Point mutants of a minibinder against a bacterial DUF503 domain-containing protein

The starting design is a 94-residue minibinder that lays its fourth strand alongside a strand of its target, a bacterial DUF503 domain-containing protein. All structures and binding effects described here are computational predictions, not experimental measurements.

Target sequence: MSQYFMFFVVTKLTFERQTTPHEGRELAALVEKLRARFKISVEIADEFHKGGEAGVVVAAVHTSEMKLSSLIDSISDACEDSGFGRIHSENTILEDFEAFQDEHED

Starting design: EERVAELRLGDVVLRGTTDGPPQVTLTYRDRRGRTKFLFRPKSPRRARNFIESMREDPADFEAFLRYIADNEAEAHAAHKRFVRYYARRPARRR

Predicted structure:
Amino acid sequence: MSQYFMFFVVTKLTFERQTTPHEGRELAALVEKLRARFKISVEIADEFHKGGEAGVVVAAVHTSEMKLSSLIDSISDACEDSGFGRIHSENTILEDFEAFQDEHED
Amino acid sequence: EERVAELRLGDVVLRGTTDGPPQVTLTYRDRRGRTKFLFRPKSPRRARNFIESMREDPADFEAFLRYIADNEAEAHAAHKRFVRYYARRPARRR
Repeated sequence: MSQYFMFFVVTKLTFERQTTPHEGRELAALVEKLRARFKISVEIADEFHKGGEAGVVVAAVHTSEMKLSSLIDSISDACEDSGFGRIHSENTILEDFEAFQDEHED
Repeated sequence: EERVAELRLGDVVLRGTTDGPPQVTLTYRDRRGRTKFLFRPKSPRRARNFIESMREDPADFEAFLRYIADNEAEAHAAHKRFVRYYARRPARRR
């Protein structure tokens, strides 16, 4: 008998690249390509709007943890394949709903 | 009472904090050289349990770091199980 599981992921990718006058347009174009290809929630990271490093934040849900983990790896590969820049870091939370309920079990 | 504890094996870093915010984090490199940072928010009590367990059983924590270094593809699942086990365990000194 199957149990229902819900997983979510939030990951932030930051990029190492030379700053250009068109960086904002290029990053916005990357975001739109990611949305179209992966059908995910993705936004430009808040640090960029405040003059910091270029980055994107991605969120997704799925009933398969493995599919979410694979999705994040595919998104990272797509970002580097785009030529926008190399990924400097990838910061990920991937959890199920039950993991949050564990914090209330006392 | 410690607020931070950390163990490192090469590029693999396991860190716990009880404030700013309370959490457990794993840093490692994937096979393509990208720095991956997995973090798991915790209550202050569970973060403290983890930190104290690291001090009390350093051999098991070092073995975990070696496992991650050799099996980066399994990092998420292994980290989840390891953190859940040691964050739920009451510290011996409690």

Binder residues Thr35, Phe37 and Phe39 form backbone hydrogen bonds with target Glu90 and Thr92. At one end of this pairing, binder Arg32, Arg34 and Lys36 meet an acidic patch made of target Asp73, Asp77, Glu80 and Glu90. At the other, a loop and the first helix of the binder reach the target's acidic C-terminal segment, Asp102 to Asp106. The binder's third helix adds packing against target Leu94 and further salt bridges. Each mutant is made from the best design so far, the incumbent, and compared with it.

With Phe37→Thr applied, predicted binding to the target is enhanced. Both residues make the same backbone hydrogen bonds with target Glu90 and Thr92, and both rest against Asn91, while binder Arg46 gains packing against target Asp102. A small, polar, strand-favoring side chain plausibly suits the amide of Asn91 better than a phenyl ring does. This mutant becomes the incumbent.

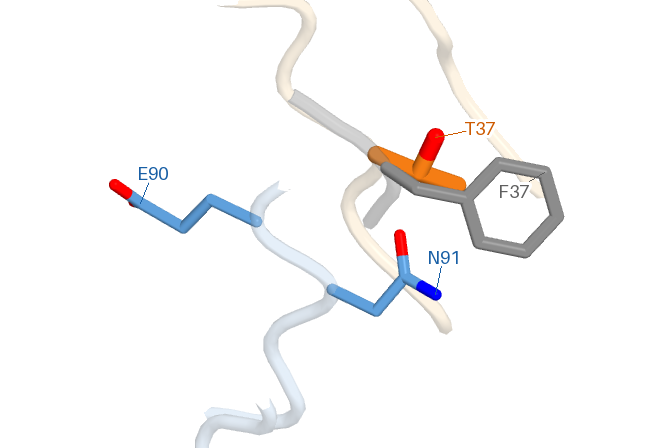
Phe37→Thr beside target Glu90 and Asn91, with the old side chain in gray, the new one in orange and target residues in blue. Dashes in these pictures mark polar contacts in a single prediction; only those that persist from model to model count as bonds in the text.

Assuming the binder acquires Arg45→Leu, the complex is expected to be about as stable as before. In the first helix, Arg45 forms a salt bridge with target Asp106, whereas leucine finds no lasting partner, and binder Arg46 loses its packing against target Asp102. A bridge to the last residue of a chain, probably mobile and exposed, may be worth little. Arg45 is retained.

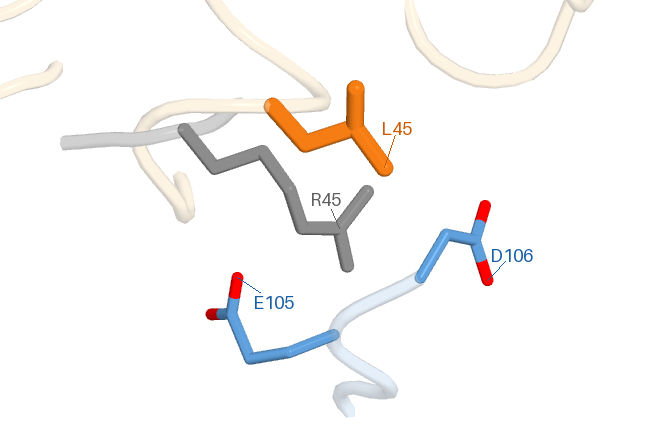
Arg45→Leu with target Glu105 and Asp106.

Thr37→Val makes predicted binding much weaker. The mutant cannot be placed reliably on the target, so its contacts are unknown. Valine has nearly the shape of threonine but carries a methyl in place of the hydroxyl, which suggests that polarity matters next to target Asn91. Thr37 stays.

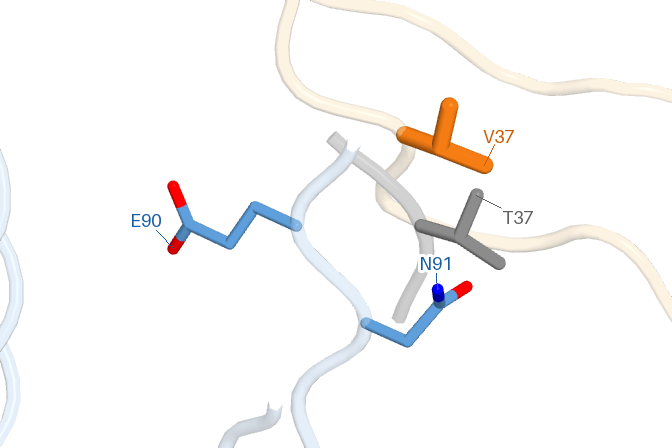
Thr37→Val with target Glu90 and Asn91.

Following Arg46→Val, the modelled complex is far less stable. Arg46, in the first helix, hydrogen-bonds to the backbone of target Asp102 and lies against Asp102 and Glu103, while the mutant has no well-defined binding mode. Valine is short, uncharged and a poor helix former, and any of these traits could contribute. The mutation is dropped.

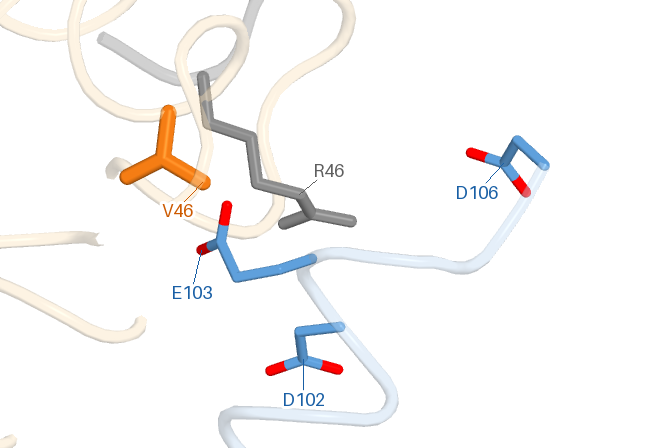
Arg46→Val laid onto the incumbent's pose, with target Asp102, Glu103 and Asp106.

The computed effect of Pro41→Gln is strongly unfavorable for binding. Pro41 ends the pairing strand and sits against target Ile93, and with glutamine no dependable arrangement of the two chains emerges. The proline ring probably supplies both a compact nonpolar contact and a backbone restraint that a flexible amide side chain cannot. Proline is kept.

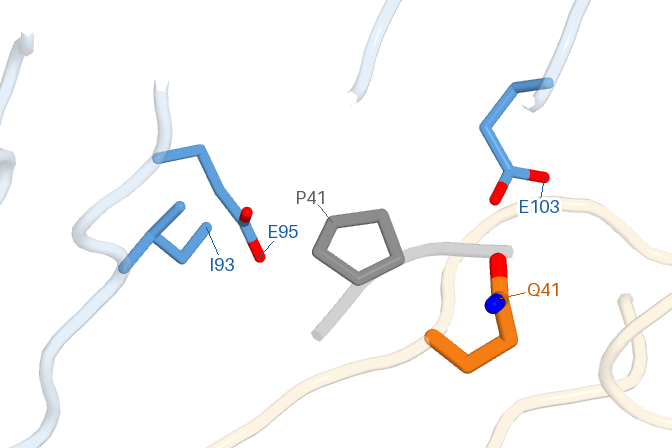
Pro41→Gln superimposed on the incumbent's pose, with target Ile93, Glu95 and Glu103.

The binder carrying Lys36→Tyr is predicted to underperform the incumbent by a wide margin. From the pairing strand, Lys36 forms salt bridges with both Asp73 and Glu90 of the target. The mutant's position is uncertain, but a neutral aromatic ring presumably cannot replace a positive charge between two carboxylates. Lys36 remains.

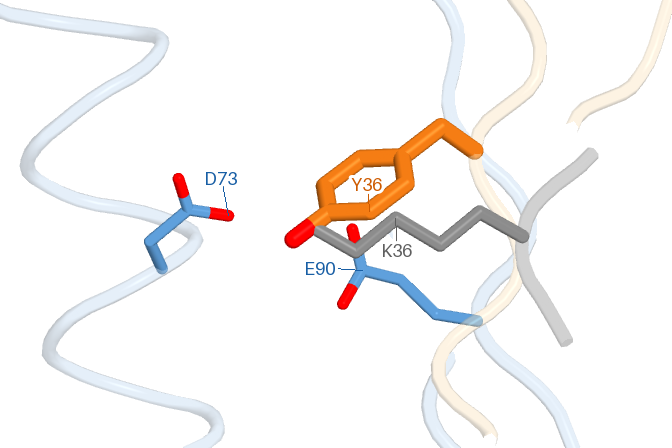
Lys36→Tyr laid onto the incumbent's pose, with target Asp73 and Glu90.

With Pro41→Asp applied, predicted binding is greatly reduced, and the model settles on no trustworthy complex. Aspartate removes the ring that meets target Ile93 and brings a negative charge toward an acidic surface. Repulsion may add to the damage, but neutral glutamine also fares badly, so the loss of proline is the likelier common cause. The incumbent is unchanged.

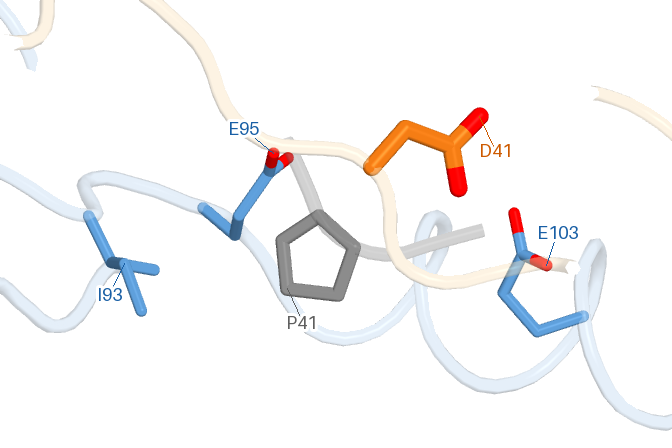
Pro41→Asp superimposed on the incumbent's pose, with target Ile93, Glu95 and Glu103.

If the binder acquires Thr37→His, the complex is expected to remain about as stable. Histidine keeps the backbone bonds to target Glu90 and Thr92 and the contact with Asn91. Two polar residues of different shape thus do better here than phenylalanine or valine, consistent with polarity counting for more than size. The incumbent keeps threonine.

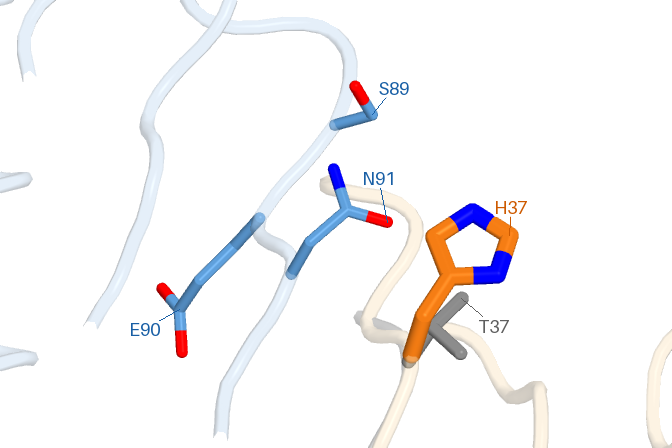
Thr37→His with target Ser89, Glu90 and Asn91.

Pro41→Ile makes computed binding far weaker. Isoleucine could in principle offer target Ile93 a nonpolar partner, yet the mutant has no reliable docked position. With an amide, an acid and a hydrophobe all failing, the particular shape or backbone geometry of proline appears to be what matters. Pro41 stays.

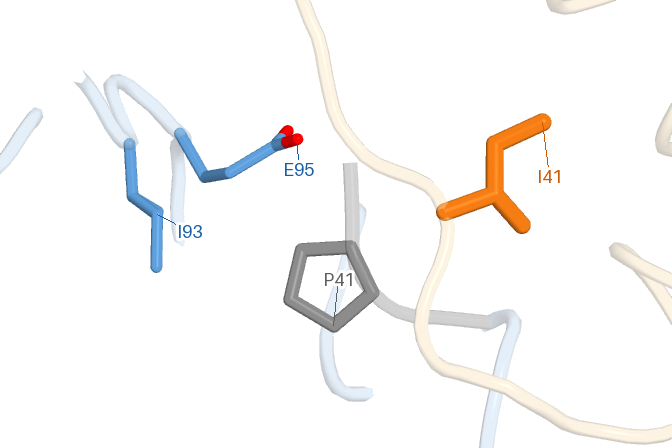
Pro41→Ile laid onto the incumbent's pose, with target Ile93 and Glu95.

Following Phe39→Ile, the modelled complex is more stable. Isoleucine retains the backbone bond to target Thr92 and the packing against Ile93 but gives up the contact with Asn91. Binder Ser43 also loses its backbone hydrogen bond to target Glu103, Arg46 its packing against Asp102, and Lys80 its bridge to Asp96. These losses do not explain the gain, which may reflect the preference of β-branched residues for strands. The mutation is carried forward alongside Thr37.

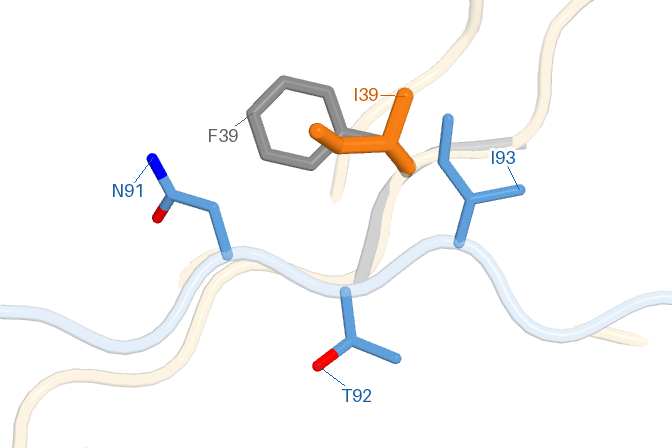
Phe39→Ile with target Asn91, Thr92 and Ile93.

The predicted effect of Ala77→Arg is roughly neutral for binding. Ala77, in the third helix, has no persistent contact with the target, and arginine only grazes Met66. Binder Lys42 gains packing against target Glu103 and binder Arg88 a bridge to Asp102, without evident benefit. The added charge itself finds no acidic partner, and Ala77 is kept.

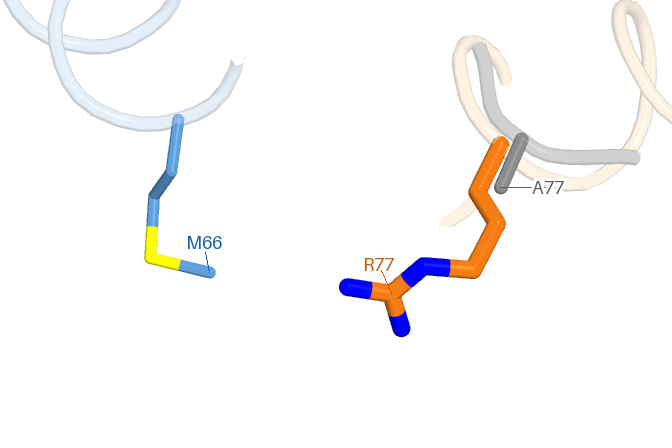
Ala77→Arg with target Met66.

Carrying Ser43→Thr, the binder roughly matches the incumbent in predicted binding. In the incumbent, this loop serine hydrogen-bonds to target Asp106, whereas threonine leans against His104. One modest contact with the target's C-terminal segment seems to substitute for another, and the mutation is not adopted.

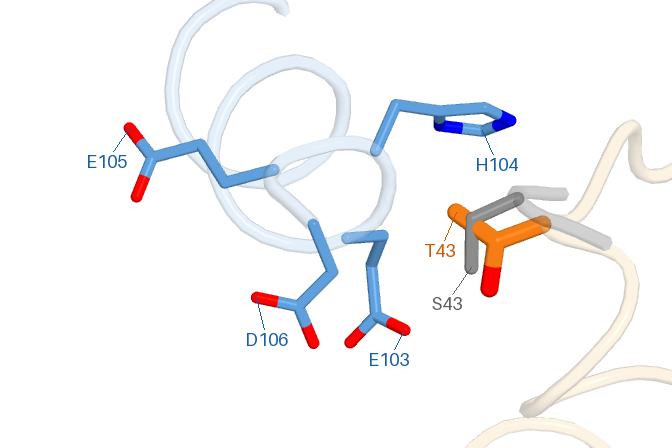
Ser43→Thr with target Glu103, His104, Glu105 and Asp106.

With Lys42→Pro applied, binding is predicted to be reduced. The loop lysine forms a salt bridge with target Glu103, which proline scarcely reaches. Binder Pro41 also comes away from target Ile93, although binder Arg46 gains a hydrogen bond to the backbone of Glu103. The cost probably combines the lost charge with distortion from a second consecutive proline. Lys42 is retained.

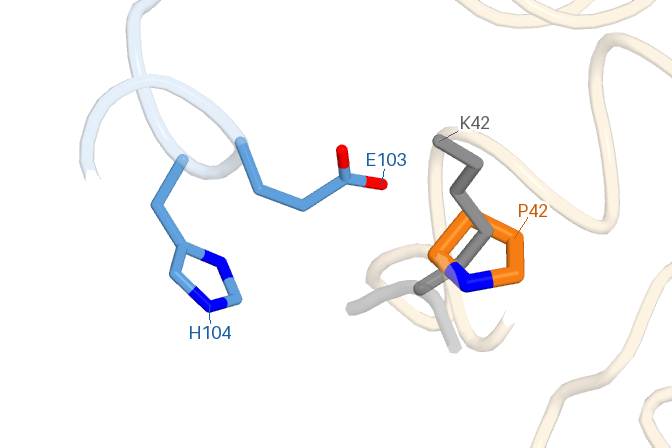
Lys42→Pro with target Glu103 and His104.

Assuming the binder acquires Arg34→Asn, the complex is expected to be much less stable. From the pairing strand, Arg34 bridges to Asp77 and Glu80 on a target helix and touches Ile87. Asparagine keeps only the Ile87 contact, and a new hydrogen bond from binder Thr37 to target Asn91 does not compensate. The short, neutral side chain apparently lacks the reach and charge needed here, so Arg34 stays.

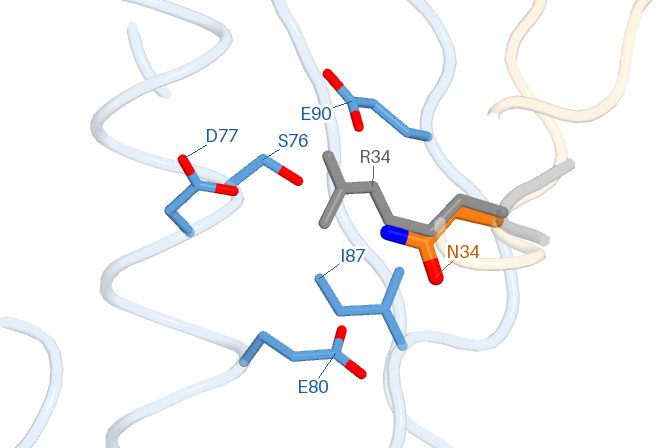
Arg34→Asn with target Ser76, Asp77, Glu80, Ile87 and Glu90.

Leu38→Tyr makes little difference to computed binding. Leucine at this strand position only brushes target Thr92, while tyrosine packs against it, and binder His76 gains a hydrogen bond to target Glu65. Covering a small polar residue with a larger ring may simply yield little. The incumbent keeps leucine.

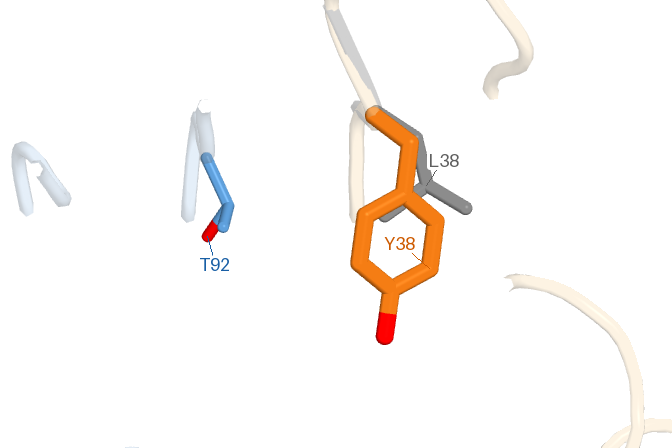
Leu38→Tyr with target Thr92.

Following Ser43→Lys, the modelled complex is about equally stable. Lysine trades the hydrogen bond to target Asp106 for packing and a salt bridge with Glu105, while binder His76 loses contact with target Leu94. As with threonine at this position, changing partners near the end of the target chain appears to bring no net gain. Ser43 remains.

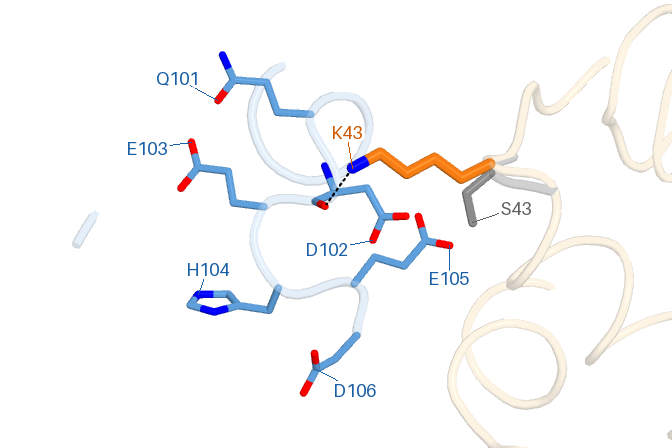
Ser43→Lys with target residues Gln101 through Asp106.

The computed effect of Lys80→Arg is favorable for binding. In the incumbent, this third-helix lysine bridges to target Glu65, and arginine both keeps the bridge and packs against that residue. Elsewhere, binder Arg40 gains a hydrogen bond to the backbone of target Leu94, His76 a contact with Ser69, and Arg88 a bridge to Asp102. The broad guanidinium group may seat the helix more snugly without changing the charge. This mutant becomes the incumbent.

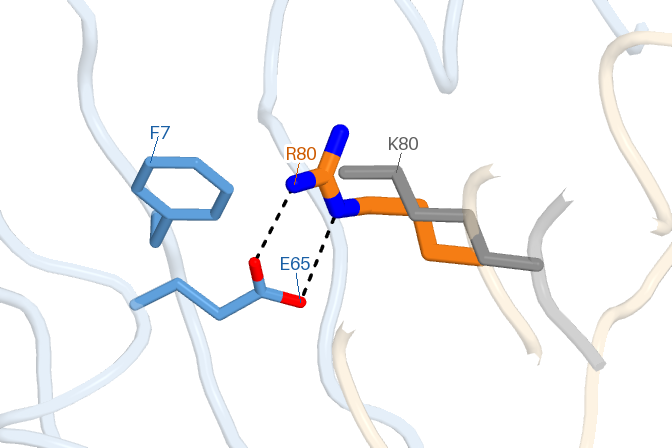
Lys80→Arg with target Phe7 and Glu65.

The binder carrying Arg34→Leu falls far short of the incumbent in predicted binding. Leucine still meets target Ile87 but loses the bridges to Asp77 and Glu80 and the packing against Ser76 and Glu80. Binder Arg32 gains a hydrogen bond to target Ser76 and Arg84 a bridge to Asp96, while His76 leaves Ser69. Since both leucine and asparagine preserve the Ile87 contact and fare poorly, the salt bridges are probably the main contribution of Arg34, which is kept.

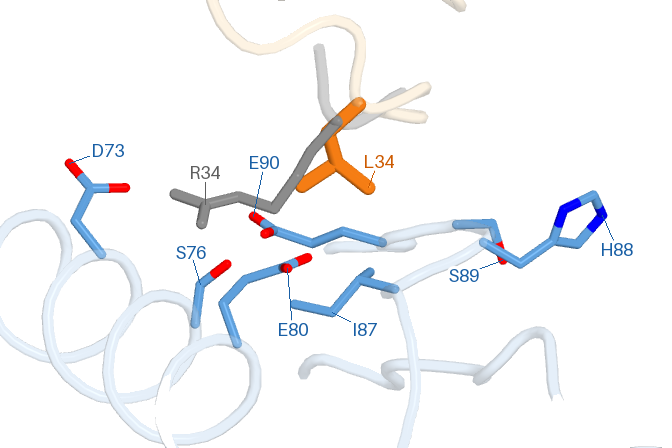
Arg34→Leu with nearby target residues including Asp73, Ser76, Glu80 and Ile87.

The best design overall combines Phe37→Thr, Phe39→Ile and Lys80→Arg. It is predicted to bind far better than the starting design, and its interface is modelled with confidence.

Final design: EERVAELRLGDVVLRGTTDGPPQVTLTYRDRRGRTKTLIRPKSPRRARNFIESMREDPADFEAFLRYIADNEAEAHAAHRRFVRYYARRPARRR

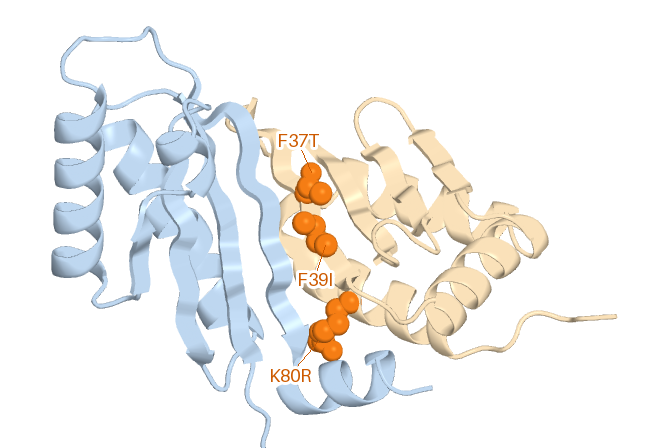
The final complex, with the target in pale blue, the binder in pale orange and the side chains that differ from the start as orange spheres.

For this target, the predictions favor a binder strand whose backbone pairs with target Glu90 and Thr92 through positions 35, 37 and 39. Along it they prefer a polar threonine or histidine at 37 beside target Asn91, isoleucine over phenylalanine at 39, and proline at 41, the last two packing against target Ile93. Around the strand they favor long, positively charged side chains with specific acidic partners on the target: Arg34 for Asp77 and Glu80, Lys36 for Asp73 and Glu90, Lys42 for Glu103, and Arg80 for Glu65. Binder Arg46 is also strongly preferred to valine, although it makes no steady contact in the final model.

The predictions argue against removing those charges, replacing Pro41, adding a second proline at 42, or placing a nonpolar residue at 37. Binder positions 38, 43, 45 and 77 tolerate the substitutions tried, and extra bulk or charge there brings no clear computed advantage.